Scientist: How does a nanobody hold a site made of helices, where small and greasy side chains sit among histidines and acids? The target is subunit IIA of a PTS lactose/cellobiose transporter from Erysipelotrichaceae.

Target sequence: MNKEECQLIACSVIANAGSAYDCFISAVKEADKGAFEAAENLMKNGDEYLLNAHRAQTDLLNAEMRGEEIPIGILMVHAQDHFMHAMTYKQSAADLIRLYKKMEGVKE

Starting nanobody: QVQLVESGGGLVQPRGSLRLSCAASGFTDDIYVMSWYRQAPGKEREMVSTIDLKDGFTNYSDSVKGRFTISRDNAKNTVYLHMNSLKPEDTAVYYCNAYDGRDNPWGQGTQVTVSS

Structure prediction before any mutation:
């Protein structure tokens, strides 16, 4: 795998993680308004972006297991920070939505 | 859709300077990363510089580090490449790329020629 391929993968992870985070932020805002169906749809959309970022990471692992050299640079490290941030916030967003449902008296 | 328009290329003498611009239009709120790439005749395209538009993180190839600076003007949806201490080896078509999680568009390119 060459440097350009790794840079493109890193940028894809950043963009997908960013899109996931924005979905989760918006989902909490919709739940705050009582719009729980919209919040759940935004959580699902965010999950799709996280899956895209995870697939890109799995492709790197598979290439390394095939014996390819992976030129990991600082941009890829930065990309991992964005990915972990979005994954962590997903859990917080889910908990906040559950809390807003309890405050509105919504039965699960 | 995002559209990218590059400008600022041209002919320059060695040790000279240029500033390239990449203006983004369309649904620009979804752009998370912008990059400059270049391709010289007969060579593979290579990354020059990348900027994370949300937090300002920058990255440079070893061949340009210390000579080129990437910067942003989020109010204008524009990214700049400030090129100093130009060398004949910097002669290439320079391309702008944006990552929006959808199309990830490219500009048409702008020619930079460093003549001896």
């Amino acid at each position: 795998m060459n440097k350009e391929e790794c840079q493109l993968i890193a940028c894809s992870v950043i963009a997908n993680a960013g899109s996931a985070y924005d979905c989760f932020i918006s989902a909490v805002k919709e739940a705050d308004k009582g719009a729980f169906e919209a919040a759940e749809n935004l959580m699902k959309n965010g999950d799709e972006y996280l899956l895209n970022a995870h697939r890109a990471q799995t492709d790197l692992l598979n290439a390394e297991m095939r014996g390819e050299e992976i030129p990991i640079g600082i941009l890829m490290v930065h990309a991992q920070d964005h990915f972990m941030h979005a994954m962590t916030y997903k859990q917080s967003a889910a908990d906040l939505i559950r809390l807003y449902k309890k405050m509105e008296g919504v039965k699960e | 859709q995002v559209q990218l328009v590059e400008s600022g290329g041209g002919l320059v003498q060695p040790r000279g300077s240029l500033r390239l611009s990449c203006a983004a239009s369309g649904f620009t709120d979804d752009i998370y990363v912008m990059s400059w790439y270049r391709q010289a005749p007969g060579k593979e395209r290579e990354m020059v510089s990348t900027i994370d538009l949300k937090d300002g993180f920058t990255n440079y190839s070893d061949s340009v580090k210390g000579r080129f600076t990437i910067s942003r003007d989020n109010a204008k949806n524009t990214v700049y490449l400030h090129m100093n201490s130009l060398k004949p080896e910097d002669t290439a078509v320079y391309y702008c790329n944006a990552y929006d999680g959808r199309d990830n568009p490219w500009g048409q390119g702008t020619q930079v020629t460093v003549s001896s």

Colleague: It has to cover the nonpolar patches while giving buried polar groups a partner. All structures and outcomes here are model predictions, untested by experiment. Numbering runs sequentially along each chain, with no antibody scheme.

Scientist: With the starting design as the reference, take binder aspartate 55 to proline. This CDR2 residue grazes the target's His78 and His82. Is the variant a weaker or stronger partner?

Colleague: Much weaker, the predictions suggest, and no reliable pose emerges. Proline restricts the backbone and removes its amide hydrogen, so it may distort the loop.

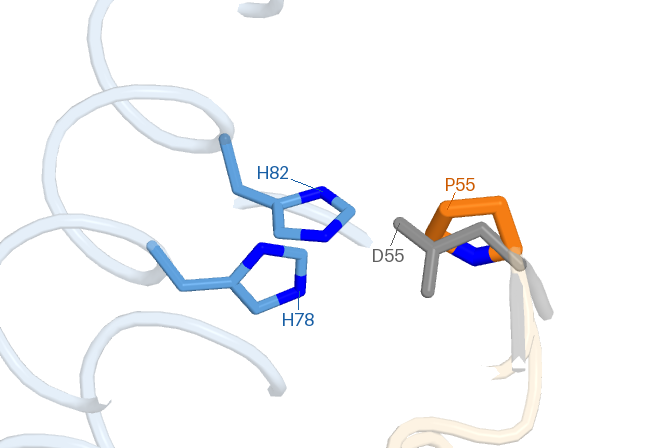
Aspartate 55 to proline, overlaid on the reference pose near target His78 and His82, with the old side chain gray, the new orange and target residues blue. Each close-up shows one of several predicted models, with close polar atoms joined by dashes; the discussion ignores those that don't recur across predictions.

Scientist: Pair that proline with aspartate 52 to leucine. Asp52, also in CDR2, hydrogen-bonds to both histidines and rests against His78. Would that hurt the binder's grip?

Colleague: Yes, predicted binding falls sharply, with no dependable pose. Leucine cannot make those bonds, but the proline alone already causes a large loss.

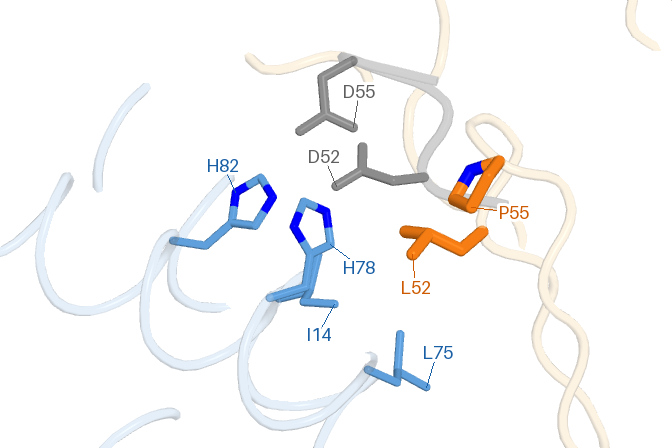
Aspartate 52 to leucine and aspartate 55 to proline, with target Ile14, Leu75, His78 and His82.

Scientist: Binder Phe57 in CDR2 lies against target Ile74, Leu75 and His78, while Gly101 in CDR3 brushes Ala15. Does phenylalanine 57 to leucine with glycine 101 to lysine reduce affinity?

Colleague: Yes, it greatly reduces predicted affinity, and the placement is uncertain. Losing the broad ring or adding a long, charged side chain could each be responsible.

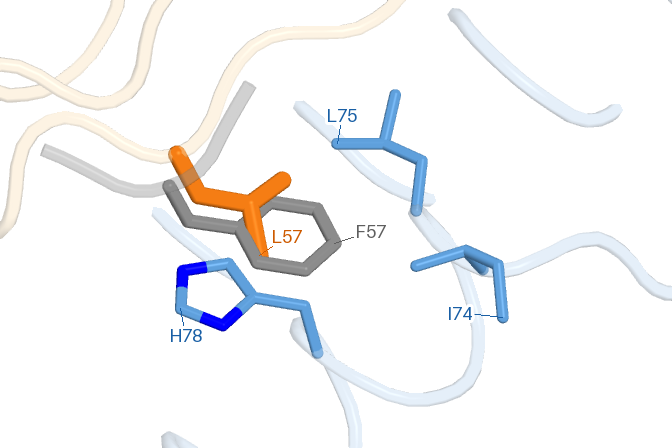
Phenylalanine 57 to leucine, with target Ile74, Leu75 and His78.

Scientist: What's the likely effect of tyrosine 99 to leucine? That CDR3 ring sits against target Leu8 and Cys11.

Colleague: Likely a loss in binding. The model settles on no clear pose; perhaps leucine covers too little of the helix.

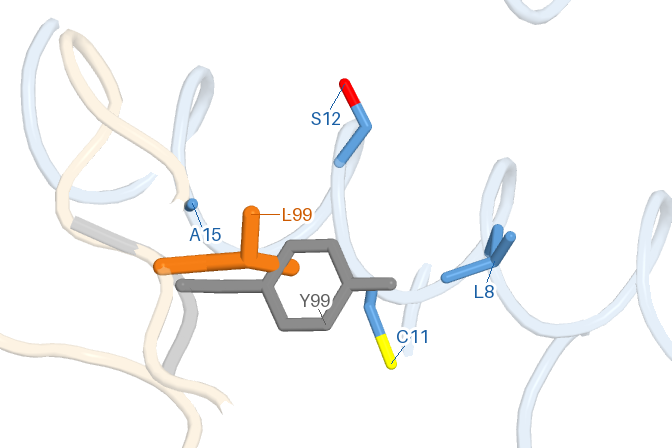
Tyrosine 99 to leucine, with target Leu8, Cys11, Ser12 and Ala15.

Scientist: Now leucine 53 to histidine, at a CDR2 position with no lasting target contact, plus aspartate 55 to proline beside the target's histidines. The binding consequence?

Colleague: Decline, predicted to be steep. The pose is again unresolved, and the proline masks whatever the new histidine does.

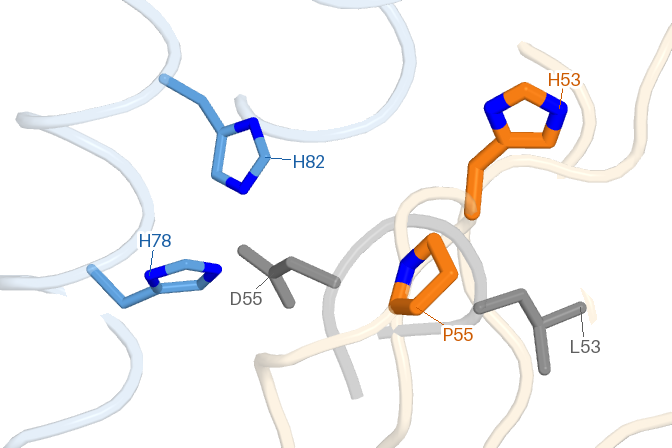
Leucine 53 to histidine and aspartate 55 to proline, with target His78 and His82.

Scientist: Binder Asn104 in CDR3 has no regular contact either. Does asparagine 104 to tryptophan make a weaker or stronger partner?

Colleague: Stronger, by prediction, so this becomes the reference. Trp104 lies against target Leu8 and Ser12 and hydrogen-bonds to the Leu8 backbone, which probably explains the gain. Elsewhere, binder Tyr99 shifts from Leu8 and Cys11 to Ser12 and Ala15, Phe57 leaves Leu75, and Asp30 comes near the target's like-charged Asp22.

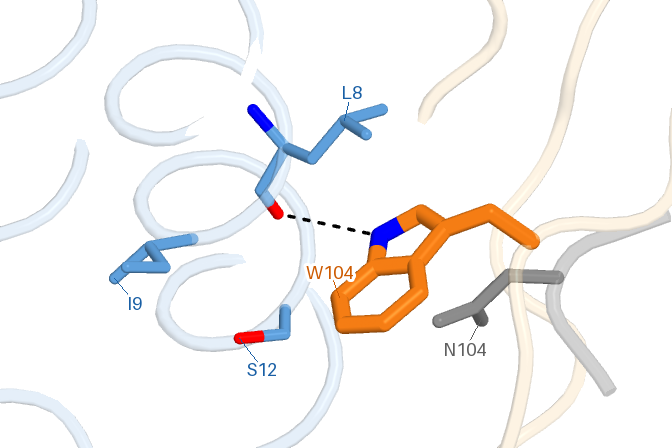
Asparagine 104 to tryptophan, with the old binder overlaid on the new pose beside target Leu8, Ile9 and Ser12.

Scientist: With Tyr99 now on target Ser12 and Ala15, would tyrosine 99 to tryptophan hurt the grip?

Colleague: Yes, it is expected to weaken binding. Trp99 keeps only Ala15, and Trp104 reaches Cys11 but loses its backbone hydrogen bond. The two large rings may compete for room.

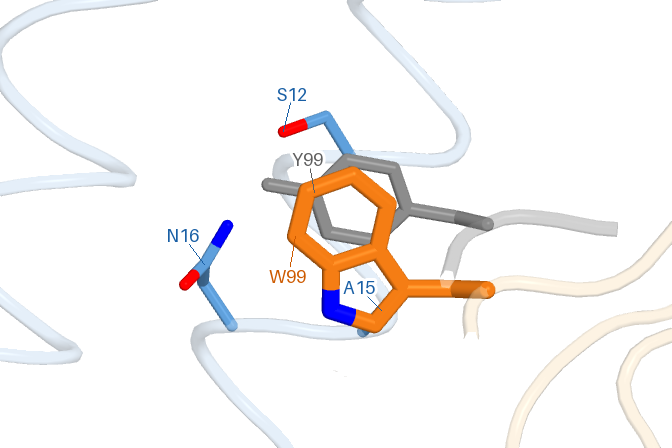
Tyrosine 99 to tryptophan, with target Ser12, Ala15 and Asn16.

Scientist: Binder Asp30 in CDR1 is near target Asp22, and Asp52 bonds to the histidines. Does aspartate 30 to serine with aspartate 52 to tyrosine reduce affinity?

Colleague: Yes, heavily in the model, which cannot place the binder convincingly. Serine should ease the repulsion, so I suspect the bulky ring replacing the histidines' partner, though neither mutation is isolated.

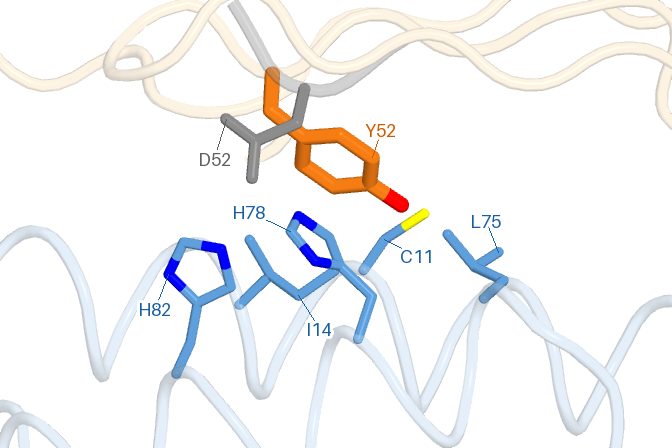
Aspartate 52 to tyrosine, with target Cys11, Ile14, Leu75, His78 and His82.

Scientist: What about threonine 50 to valine with aspartate 52 to tryptophan? Thr50 in CDR2 touches target Leu75, near Asp52's histidine partners.

Colleague: Likely a large loss in binding, without a trustworthy pose. Valine preserves threonine's shape, though not its hydroxyl; trading a compact carboxylate for an indole seems more disruptive.

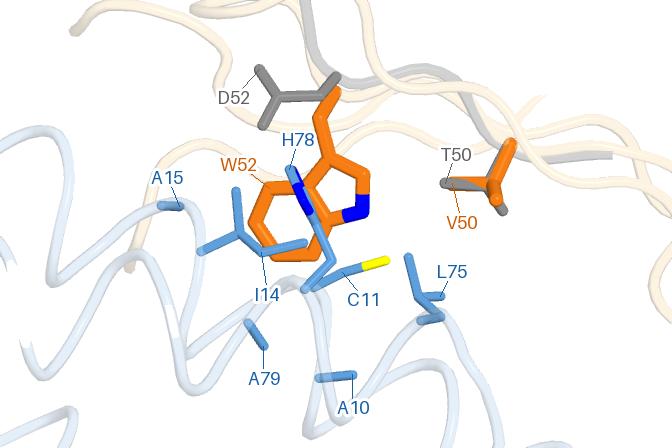
Threonine 50 to valine and aspartate 52 to tryptophan, overlaid on the reference pose near target Cys11, Ile14, Leu75 and His78.

Scientist: Valine 33 to threonine with aspartate 52 to lysine? Val33 in CDR1 touches target Cys11, and Asp52 holds the histidines.

Colleague: Decline, computed to be severe, with no settled pose. Lysine reverses the charge beside the histidines, and threonine makes a nonpolar contact more polar. Every Asp52 replacement so far fares badly, but always alongside another mutation.

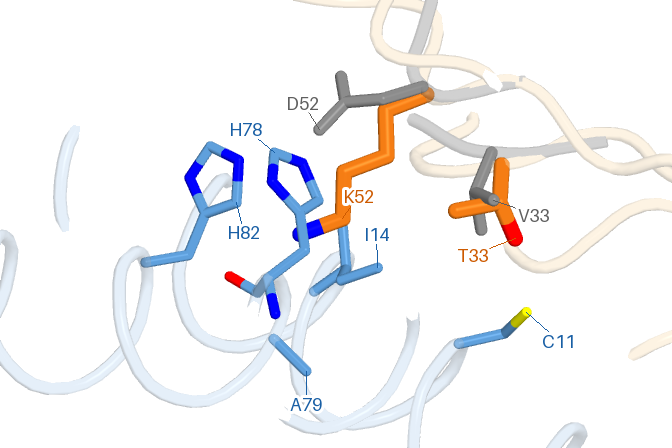
Valine 33 to threonine and aspartate 52 to lysine, overlaid on the reference pose near target Cys11, Ile14, His78 and His82.

Scientist: Binder Tyr32 in CDR1 covers target Ala15, Gly18 and Ser19 and hydrogen-bonds to Asp22; Tyr99 meets Ser12 and Ala15. Is tyrosine 32 to leucine with tyrosine 99 to glutamine weaker or stronger?

Colleague: Weaker, it appears from the model. Leu32 keeps the packing but loses the Asp22 bond. Gln99 touches Cys11 and Ser12 and bonds to the backbone of Leu8 and Ser12, while Trp104 loses its own bond to Leu8. The new bonds apparently don't repay the losses.

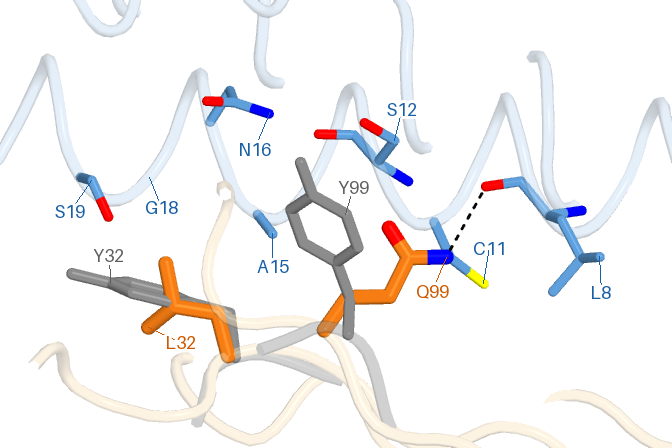
Tyrosine 32 to leucine and tyrosine 99 to glutamine, with target Leu8, Cys11, Ser12, Ala15, Gly18 and Ser19.

Scientist: Would tryptophan 104 to methionine hurt the grip, given that ring's contacts with target Leu8 and Ser12?

Colleague: Yes, modelled binding weakens. Met104 only skims Leu8, although Phe57 regains Leu75 and Tyr99 regains Cys11. A flexible chain with no hydrogen-bond donor is probably a poor substitute for the ring.

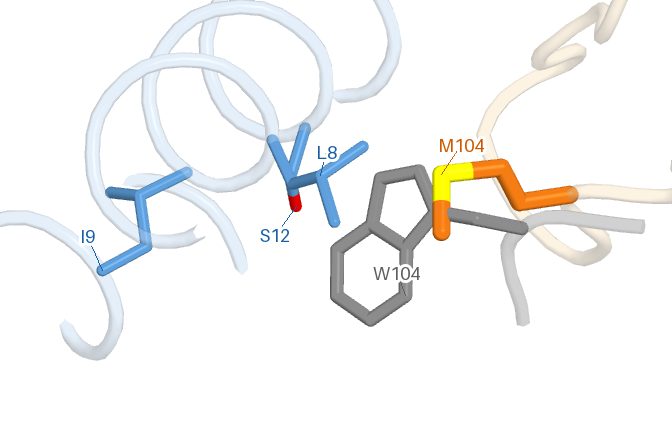
Tryptophan 104 to methionine, with target Leu8, Ile9 and Ser12.

Scientist: Does phenylalanine 57 to aspartate with tyrosine 99 to asparagine reduce affinity? Those rings touch target Ile74 and His78, and Ser12 and Ala15, respectively.

Colleague: Yes, predicted affinity drops drastically and no firm pose remains. Two short polar groups presumably leave both patches poorly covered.

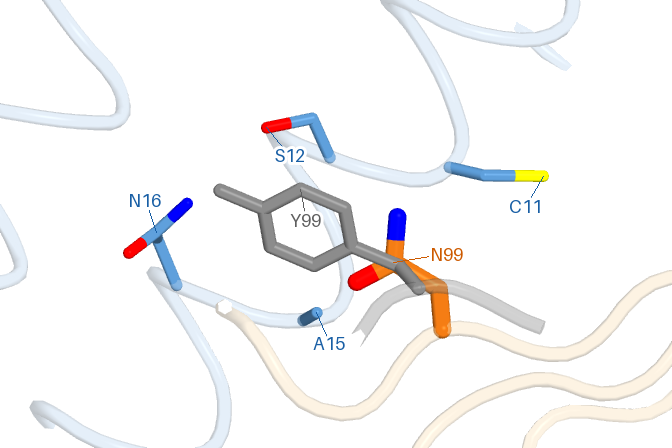
Tyrosine 99 to asparagine, with target Cys11, Ser12, Ala15 and Asn16.

Scientist: What's the likely effect of asparagine 59 to glutamine with tryptophan 104 to tyrosine? Asn59 in CDR2 hardly reaches target Ile74 and Leu75; Trp104 holds Leu8 and Ser12.

Colleague: Likely a gain in binding, and both carry forward into the reference. The longer Gln59 hydrogen-bonds to target Gln7 and leans on Ile74. Tyr104 keeps tryptophan's contacts and adds a hydrogen bond to Ser12, and Phe57 returns to Leu75. Either mutation could supply the benefit.

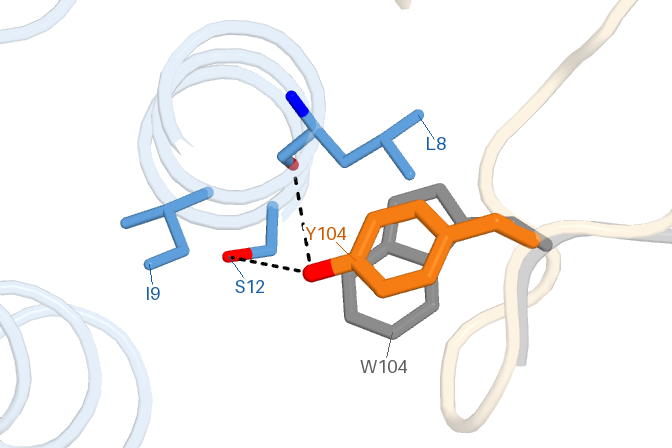
Tryptophan 104 to tyrosine, with target Leu8, Ile9 and Ser12.

Scientist: A verdict on tyrosine 99 to tryptophan with glycine 101 to alanine? Tyr99 still meets target Ser12 and Ala15, and Gly101 has no persistent contact.

Colleague: Improvement, as computed, making this the reference. Trp99 spans Leu8, Cys11 and Ser12, and Ala101 touches target Asn16 and Tyr49. Binder Val33 gains Ile14 and Thr50 bonds to Gln7, while Tyr104 gives up Leu8 and its packing against Ser12. Trp99 may fit now that its neighbor at 104 is smaller, but Ala101 or Gln59 could also explain the reversal.

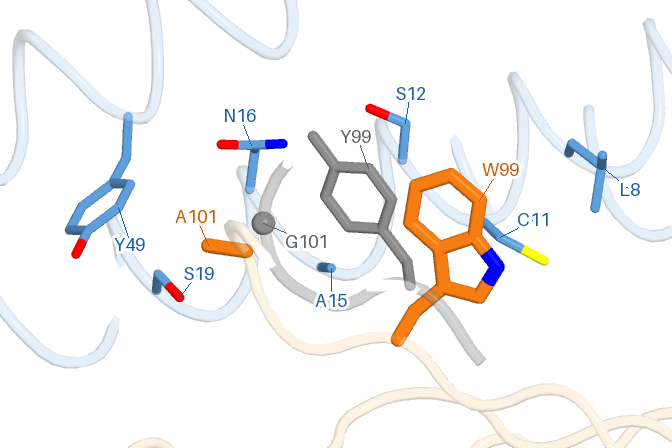
Tyrosine 99 to tryptophan and glycine 101 to alanine, with target Leu8, Cys11, Ser12, Asn16 and Tyr49.

Scientist: Binder Asp55 now hydrogen-bonds to target His78. Does aspartate 55 to serine make a weaker or stronger partner?

Colleague: Weaker, the model suggests. Ser55 scarcely reaches His78, and Thr50 loses its bond to Gln7. Serine, shorter and neutral, seems unable to replace the carboxylate.

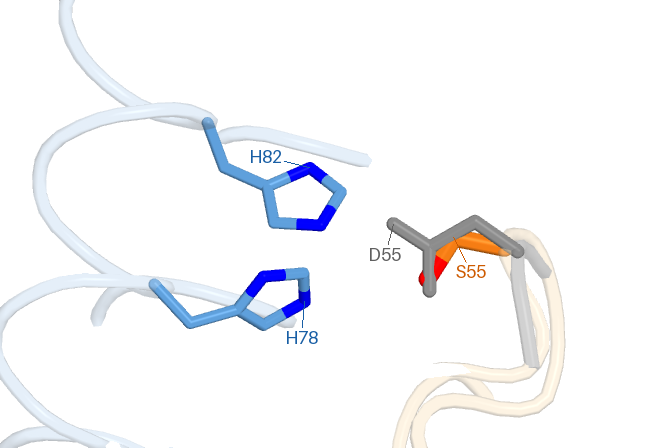
Aspartate 55 to serine, with target His78 and His82.

Scientist: Which design comes out best overall?

Colleague: The one carrying Gln59, Trp99, Ala101 and Tyr104. It is predicted to bind far better than the start, with a confidently modelled interface.

Its sequence: QVQLVESGGGLVQPRGSLRLSCAASGFTDDIYVMSWYRQAPGKEREMVSTIDLKDGFTQYSDSVKGRFTISRDNAKNTVYLHMNSLKPEDTAVYYCNAWDARDYPWGQGTQVTVSS

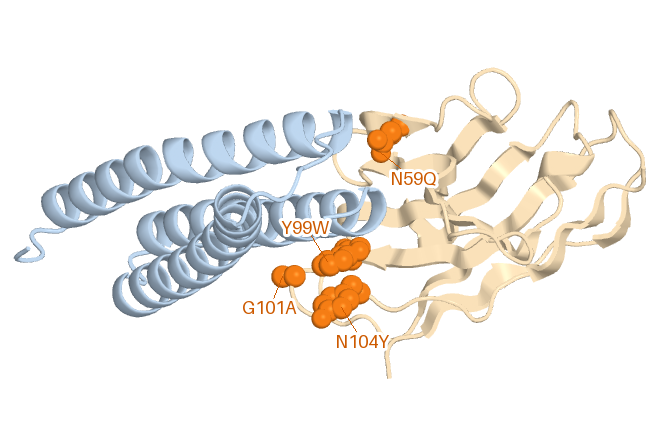
The whole final complex, with the target pale blue, the binder pale orange and side chains that differ from the start as orange spheres.

Scientist: So what does this target want from a binder?

Colleague: The predictions favor aromatic rings along the helices: binder Tyr32 over target Ala15, Gly18 and Ser19, bonding to Asp22; Phe57 over Ile74, Leu75 and His78; and Trp99 over Leu8, Cys11 and Ser12. They favor aspartates at 52 and 55 facing the histidines, Thr50 and Gln59 bonding to Gln7, and small nonpolar side chains at 33 and 101. In the framework, Tyr37 and Arg45 hold target Glu4, the arginine through a salt bridge, while Met47 and Trp106 meet Gln7 and Leu8.

A ring at 104 helps along the way, though it has no steady contact in the final model. The predictions disfavor proline or serine at 55, methionine at 104, leucine at 99, and tryptophan at both 99 and 104 together. Replacing Asp52 or Phe57 also looks risky, though that evidence comes only from paired mutations.